# Interface mutations in a minibinder against a NUDIX domain-containing protein

The target is a NUDIX domain-containing protein from Streptomycetaceae.

Target sequence: MAPSTRKDSDTCAPTYSPSPDFPKQGESTCKVTRRRVSGVALFLNESGKVLLVKPNDTCDDGWTLPGGGTYASETPHEAARRGVREQTGLTLSGIELLAVDSTPTNRKQDAVEGITFVFRGWTIPRTGESALQEAELDAYGFVPLARLSNYVRPCQERRIRAATAAAKTGRTAYLVWGQPAV

Starting binder sequence: QADLDEATDKRLREINFMPDVDKARAALIEVAKKVLTPEEYEEFMKVARKKKGKRGFDQLPHFFFELVDRRQ

All structures and outcomes described here are computed predictions, not experimental measurements.

1. Mutating binder arginine 13 to glutamine and phenylalanine 65 to tryptophan gives weaker predicted binding than the starting design, which remains the baseline. Gln13, in helix 1, still lies against target Ser149 and Asn150, and Trp65, in helix 4, still covers target Arg147, Asn150 and Tyr151. Hydrogen bonds to the target backbone shift, appearing at binder Asn16 and Gln59 and disappearing at binder Lys54 and Arg55. The larger ring may reseat helix 4, but neither mutation is tested alone.

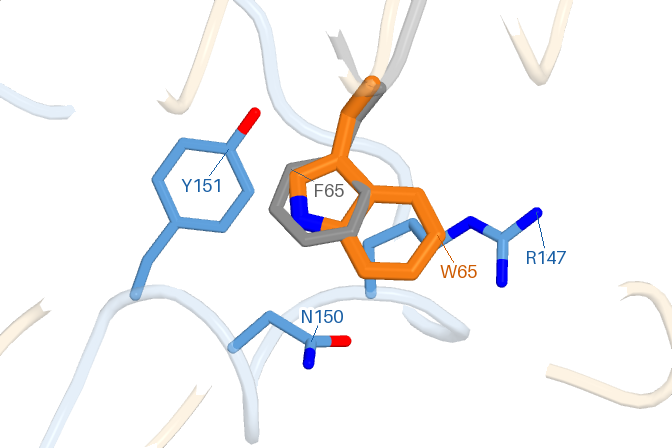
Binder phenylalanine 65 to tryptophan, with the old side chain in gray, the new one in orange, and target Arg147, Asn150 and Tyr151 in blue. Only one of the repeated predictions is pictured each time, with dashes for its possible hydrogen bonds; the text follows the consensus of the predictions, so the two can differ.

2. If we mutate binder arginine 13 to phenylalanine and glutamine 59 to glycine, we see much looser predicted binding, and the baseline stands. In the baseline, Arg13 rests on target Ser149 and Asn150, while Gln59, in helix 4, touches target Ala139 and hydrogen-bonds to the backbone of Tyr140. The mutant cannot be placed reliably on the target, so its contacts offer no explanation, although glycine generally destabilizes helices.

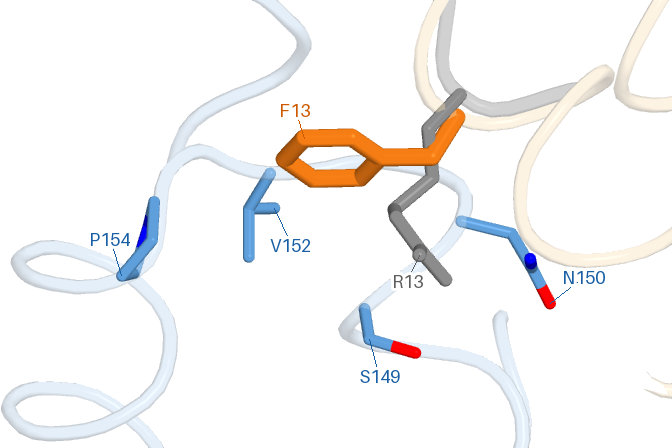
Binder arginine 13 to phenylalanine, with target Ser149, Asn150, Val152 and Pro154.

3. Changing aspartate 9 to asparagine is predicted to make the design a tighter binder, and this becomes the baseline. Asp9, in helix 1, only grazes target Asn150, whereas Asn9 hydrogen-bonds to it. The amide is similar in size to the carboxylate but is neutral and can donate a hydrogen bond, so the gain may reflect the new bond, the removal of charge, or both.

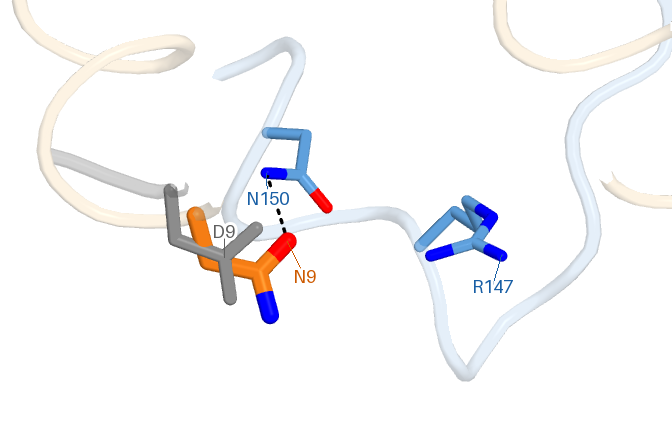
Binder aspartate 9 to asparagine, with target Arg147 and Asn150.

4. For binder aspartate 3 to tyrosine with histidine 62 to isoleucine, the computed result is far worse than the baseline, and neither is kept. Loop position 3 loses its salt bridge to target Arg147. In helix 4, Ile62 still meets target Trp63, Gly141 and Tyr151, but cannot reproduce the histidine's hydrogen bond to Tyr151. Binder Asn16 also loses its bond to that residue's backbone. These polar losses plausibly outweigh new contacts from binder Gln1, Asn9 and Arg13.

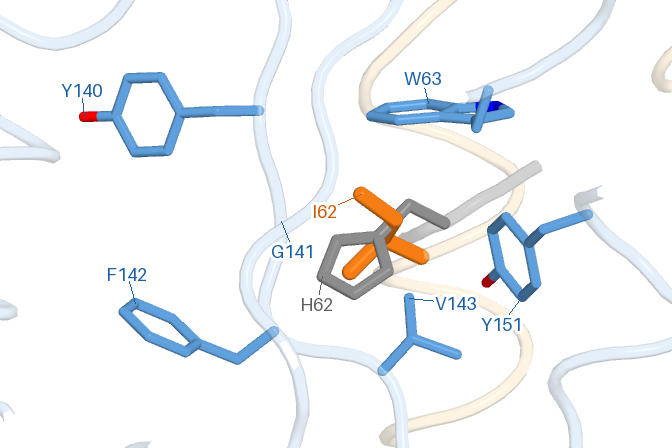
Binder histidine 62 to isoleucine, with target Trp63, Tyr140 to Val143, and Tyr151.

5. If binder phenylalanine 17 is changed to arginine and phenylalanine 65 to tryptophan, binding is expected to be poorer, so the baseline stays. Phe17, in helix 1, lies against target Asp61, Gly62 and Arg153, whereas Arg17 brings a positive charge near Arg153, which probably repels it. Trp65 keeps the same partners, and binder Asn16 moves its backbone partner from target Tyr151 to Asn150. The tryptophan, also present in trial 1, may share responsibility.

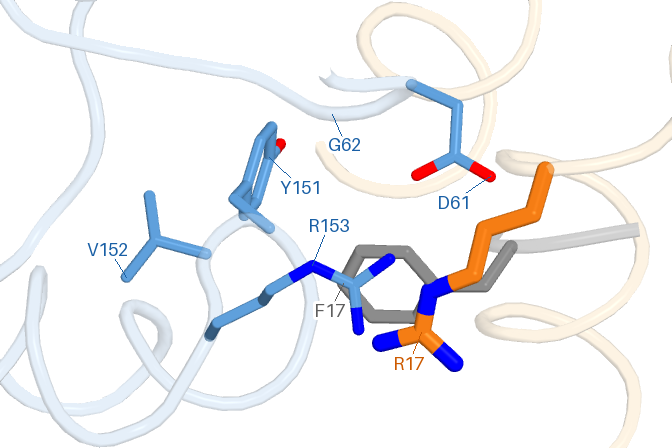
Binder phenylalanine 17 to arginine, with target Asp61, Gly62 and Tyr151 to Arg153.

6. With binder leucine 12 to methionine and phenylalanine 17 to tyrosine introduced, predicted affinity rises, and both helix 1 mutations enter the baseline. Met12, like the leucine, only brushes target Asn150. Tyr17 preserves the ring's contacts with target Asp61, Gly62 and Arg153 and adds a hydrogen bond to the Arg153 backbone. That bond is the visible difference, but a contribution from methionine cannot be excluded.

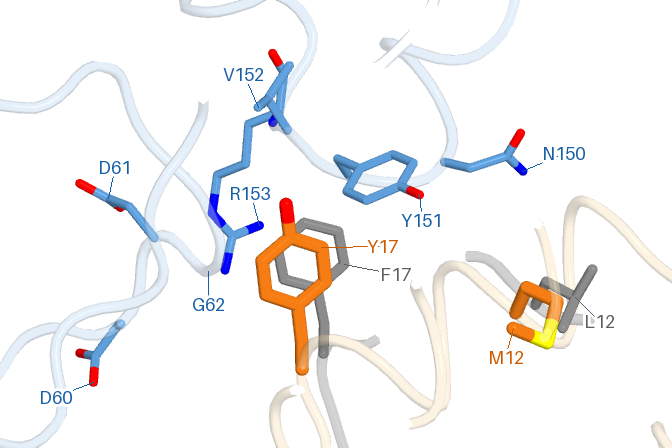
Binder phenylalanine 17 to tyrosine and leucine 12 to methionine, with target Asp60 to Gly62 and Asn150 to Arg153.

7. Binder lysine 54 to arginine is predicted to be equivalent to the baseline and is not adopted. The lysine, in helix 4, makes only marginal contact with target Asn56 in this baseline. The arginine sits near the target's own Lys54, a pairing of like charges that offers no attraction but apparently costs little.

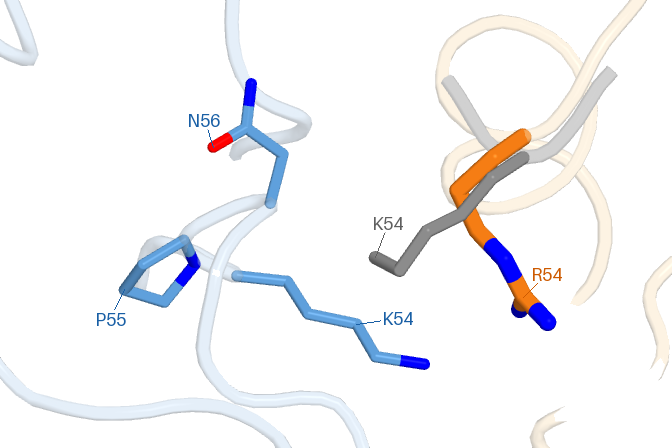
Binder lysine 54 to arginine, with target Lys54, Pro55 and Asn56.

8. If we mutate binder aspartate 58 to histidine and proline 61 to tyrosine, we see much tighter predicted binding, and both helix 4 mutations join the baseline. His58 gives up the aspartate's salt bridge to target Lys54 but rests against Lys54, Trp63 and Ala139. Pro61 has no consistent partner, whereas Tyr61 lies against target Trp63 and Tyr151 and hydrogen-bonds to the Asn150 backbone. Binder Lys54 and Arg55 gain contacts, while binder Gln59 loses a hydrogen bond. The tyrosine probably covers an underused aromatic surface, and removing proline may also steady the helix.

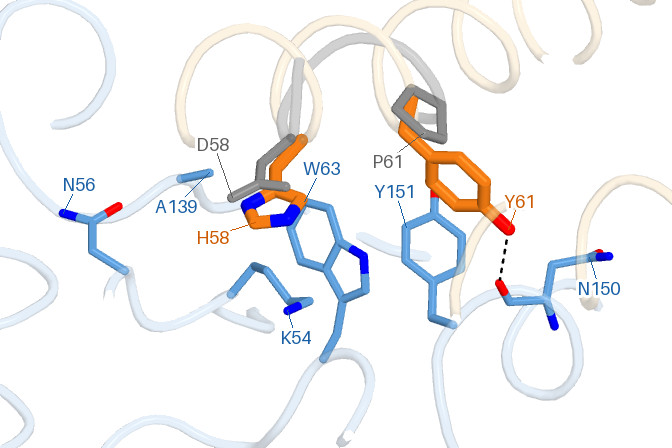
Binder aspartate 58 to histidine and proline 61 to tyrosine, with target Lys54, Asn56, Trp63, Ala139, Asn150 and Tyr151.

9. Reverting tyrosine 17 to phenylalanine and histidine 58 to aspartate is predicted to make the binder neither tighter nor looser, so the baseline keeps Tyr17 and His58. Phe17 retains the ring's packing but loses the bond to the target Arg153 backbone, while Asp58 recovers the salt bridge to target Lys54 and leaves Ala139. The effects may cancel, or both may be small. The result points to Tyr61 as the main source of the gain in trial 8.

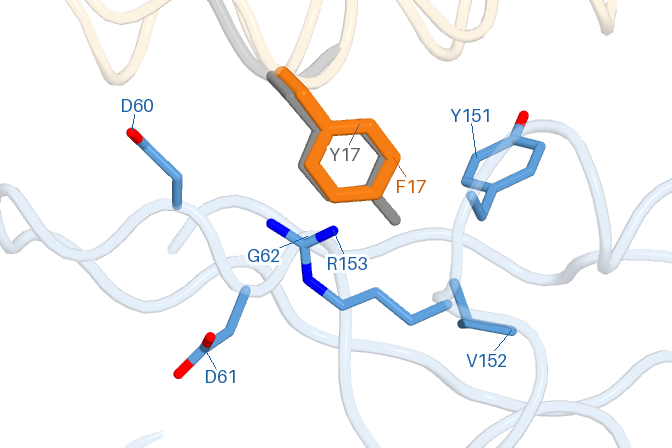
Binder tyrosine 17 to phenylalanine, with target Asp60 to Gly62 and Tyr151 to Arg153.

10. For binder asparagine 9 to alanine with aspartate 69 to alanine, the computed result is worse than the baseline, and the pair is dropped. Ala9 bonds to target Asn150 through its own backbone, having no polar side chain. Ala69, in helix 4, loses the salt bridge to target Arg147 and gains nothing in return. Either truncation could account for the decline.

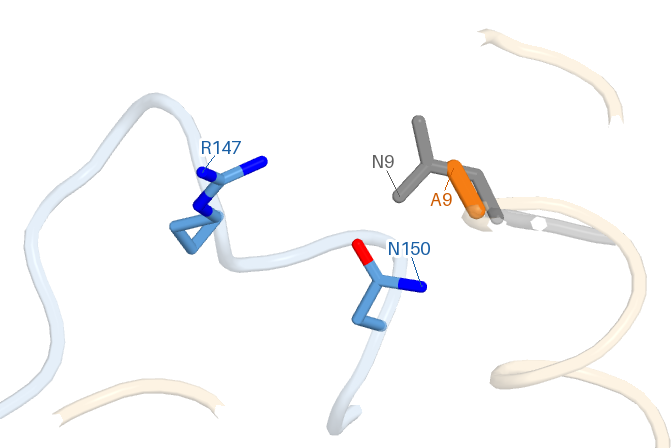
Binder asparagine 9 to alanine, with target Arg147 and Asn150.

11. If binder asparagine 16 is changed to phenylalanine, binding is expected to be poorer, and the baseline is retained. Asn16, in helix 1, hydrogen-bonds to target Trp63 and the Tyr151 backbone. Phe16 substitutes packing against those residues and target Gly62, while binder Tyr17 loses contact with target Asp61 and Gly62 and its bond to Arg153. The site appears to suit a small polar group, with a ring both removing hydrogen bonds and crowding its neighbor.

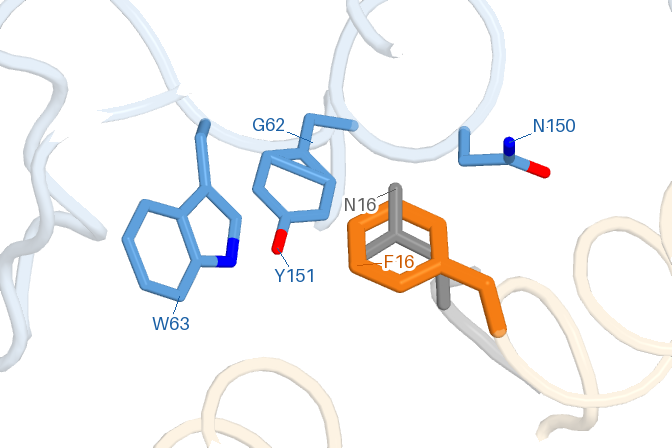
Binder asparagine 16 to phenylalanine, with target Gly62, Trp63, Asn150 and Tyr151.

12. With binder tyrosine 61 to valine introduced, predicted affinity falls sharply, so the baseline keeps the tyrosine. The short valine makes no lasting contact, forfeiting both the packing against target Trp63 and Tyr151 and the bond to the Asn150 backbone. Binder Gln59 regains its bond to the target Tyr140 backbone, evidently without compensating. This single mutation isolates Tyr61 as a major contributor and suggests that proline removal alone does not explain trial 8.

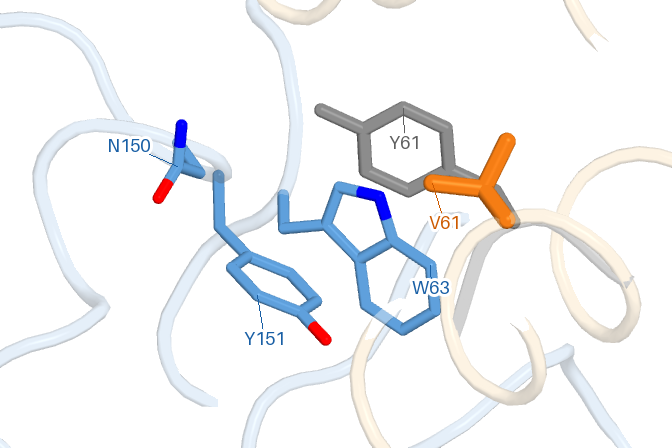
Binder tyrosine 61 to valine, with target Trp63, Asn150 and Tyr151.

13. Binder lysine 54 to phenylalanine gives predicted binding equivalent to the baseline and is not carried forward. A hydrogen bond to the target Asn56 backbone gives way to packing along target Lys54, Pro55 and Asn56, and binder Tyr61 loses contact with target Trp63. Since lysine, arginine and phenylalanine fare similarly, the position appears tolerant.

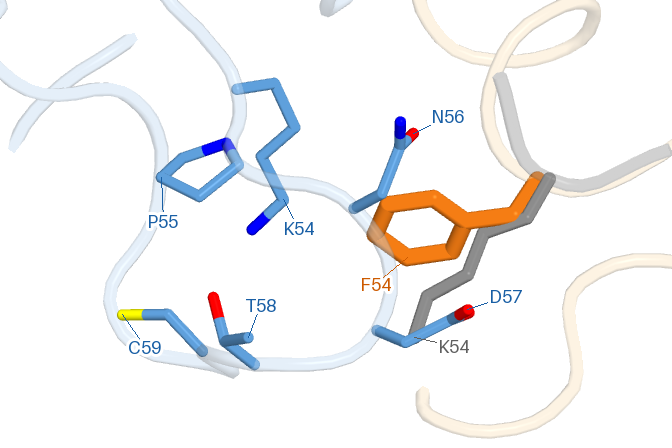
Binder lysine 54 to phenylalanine, with the target segment from Lys54 to Cys59.

14. If we mutate binder methionine 18 to lysine and phenylalanine 65 to glutamine, we see much looser predicted binding, and the baseline stands. Loop position 18 has no stable target partner in either form. Gln65 keeps contact with target Tyr151 but no longer covers Arg147 or Asn150, and binder Lys54 and Tyr61 also lose contacts. Loss of the ring is the likelier cause, though the new lysine could act indirectly.

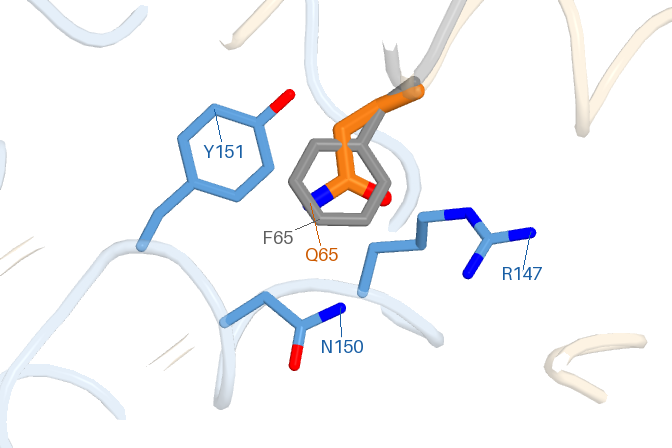
Binder phenylalanine 65 to glutamine, with target Arg147, Asn150 and Tyr151.

15. Changing leucine 4 to isoleucine and asparagine 9 to glutamine is predicted to leave the binder neither tighter nor looser, and neither is adopted. Loop position 4 only skims target Arg147 in both forms. Gln9 bonds to target Asn150 through its backbone instead of its side chain. This tolerance hints that removing the negative charge matters more in trial 3 than the particular bond asparagine makes.

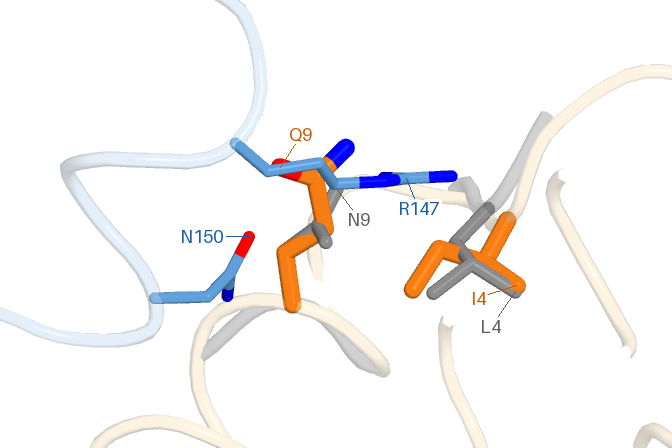
Binder asparagine 9 to glutamine and leucine 4 to isoleucine, with target Arg147 and Asn150.

16. For binder arginine 55 to leucine with phenylalanine 65 to aspartate, the computed result is worse, and the baseline is unchanged. Arg55, in helix 4, hydrogen-bonds to the backbones of target Ala135 and Leu137, whereas Leu55 merely rests on target Asp138 and Ala139. Asp65 leaves target Asn150 but forms a salt bridge with Arg147 and a hydrogen bond with Tyr151. Binder His58 and Tyr61 both part from target Trp63. The new polar contacts, including others from binder Arg13 and His62, seem insufficient to offset these losses.

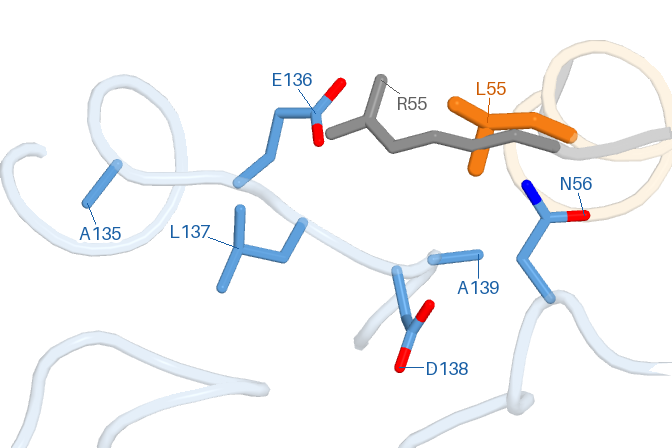
Binder arginine 55 to leucine, with target Asn56 and Ala135 to Ala139.

17. If binder aspartate 3 is changed to lysine and histidine 58 to phenylalanine, binding is expected to be comparable, so the baseline stays. Lys3 loses the salt bridge to target Arg147, and Phe58 lies against target Lys54 and Trp63 but no longer Ala139. Unless the effects cancel, the Asp3 salt bridge is dispensable, which points to the replacement of His62 as the likelier cause of the large loss in trial 4.

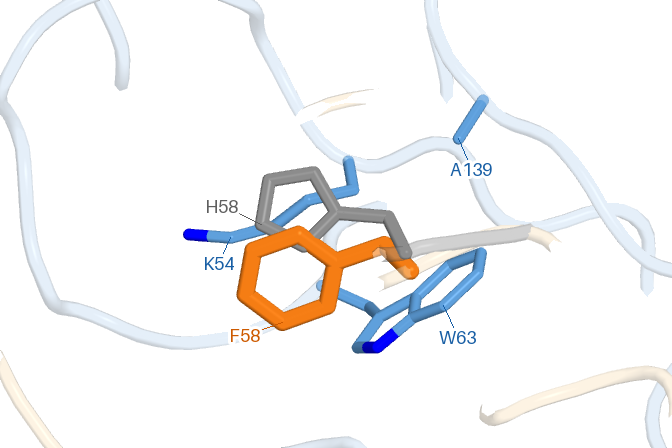
Binder histidine 58 to phenylalanine, with target Lys54, Trp63 and Ala139.

The best design is that of trial 8, which is predicted to bind far better than the start, with a confidently modelled interface. It carries aspartate 9 to asparagine, leucine 12 to methionine, phenylalanine 17 to tyrosine, aspartate 58 to histidine and proline 61 to tyrosine.

Final binder sequence: QADLDEATNKRMREINYMPDVDKARAALIEVAKKVLTPEEYEEFMKVARKKKGKRGFHQLYHFFFELVDRRQ

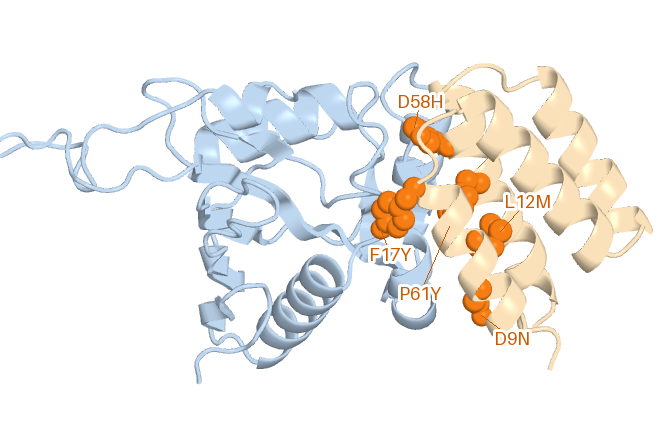
The final complex, with the target in pale blue, the binder in pale orange, and side chains that differ from the start as orange spheres.

The predictions favor a binder whose helix 4 presents rings to the target surface around Trp63, Asn150 and Tyr151. The clearest preference is for tyrosine at binder position 61, which supplies both aromatic packing and a hydrogen bond. Histidine at 62 and phenylalanine at 65 also appear important, although that evidence comes from paired mutations. With the same caveat, the predictions favor binder Arg55 against the target backbone at Ala135 and Leu137, and binder Asp69 opposite target Arg147.

On binder helix 1, they favor a neutral amide at position 9, a small hydrogen-bonding side chain at 16 and an aromatic ring at 17. Binder positions 54 and 58 accept varied chemistry. The changes to avoid, on these predictions, are a short side chain at 61 and a bulky ring at 16, and, less certainly, a positive charge at 17 beside target Arg153, an aliphatic residue at 62, and a larger ring or polar group at 65.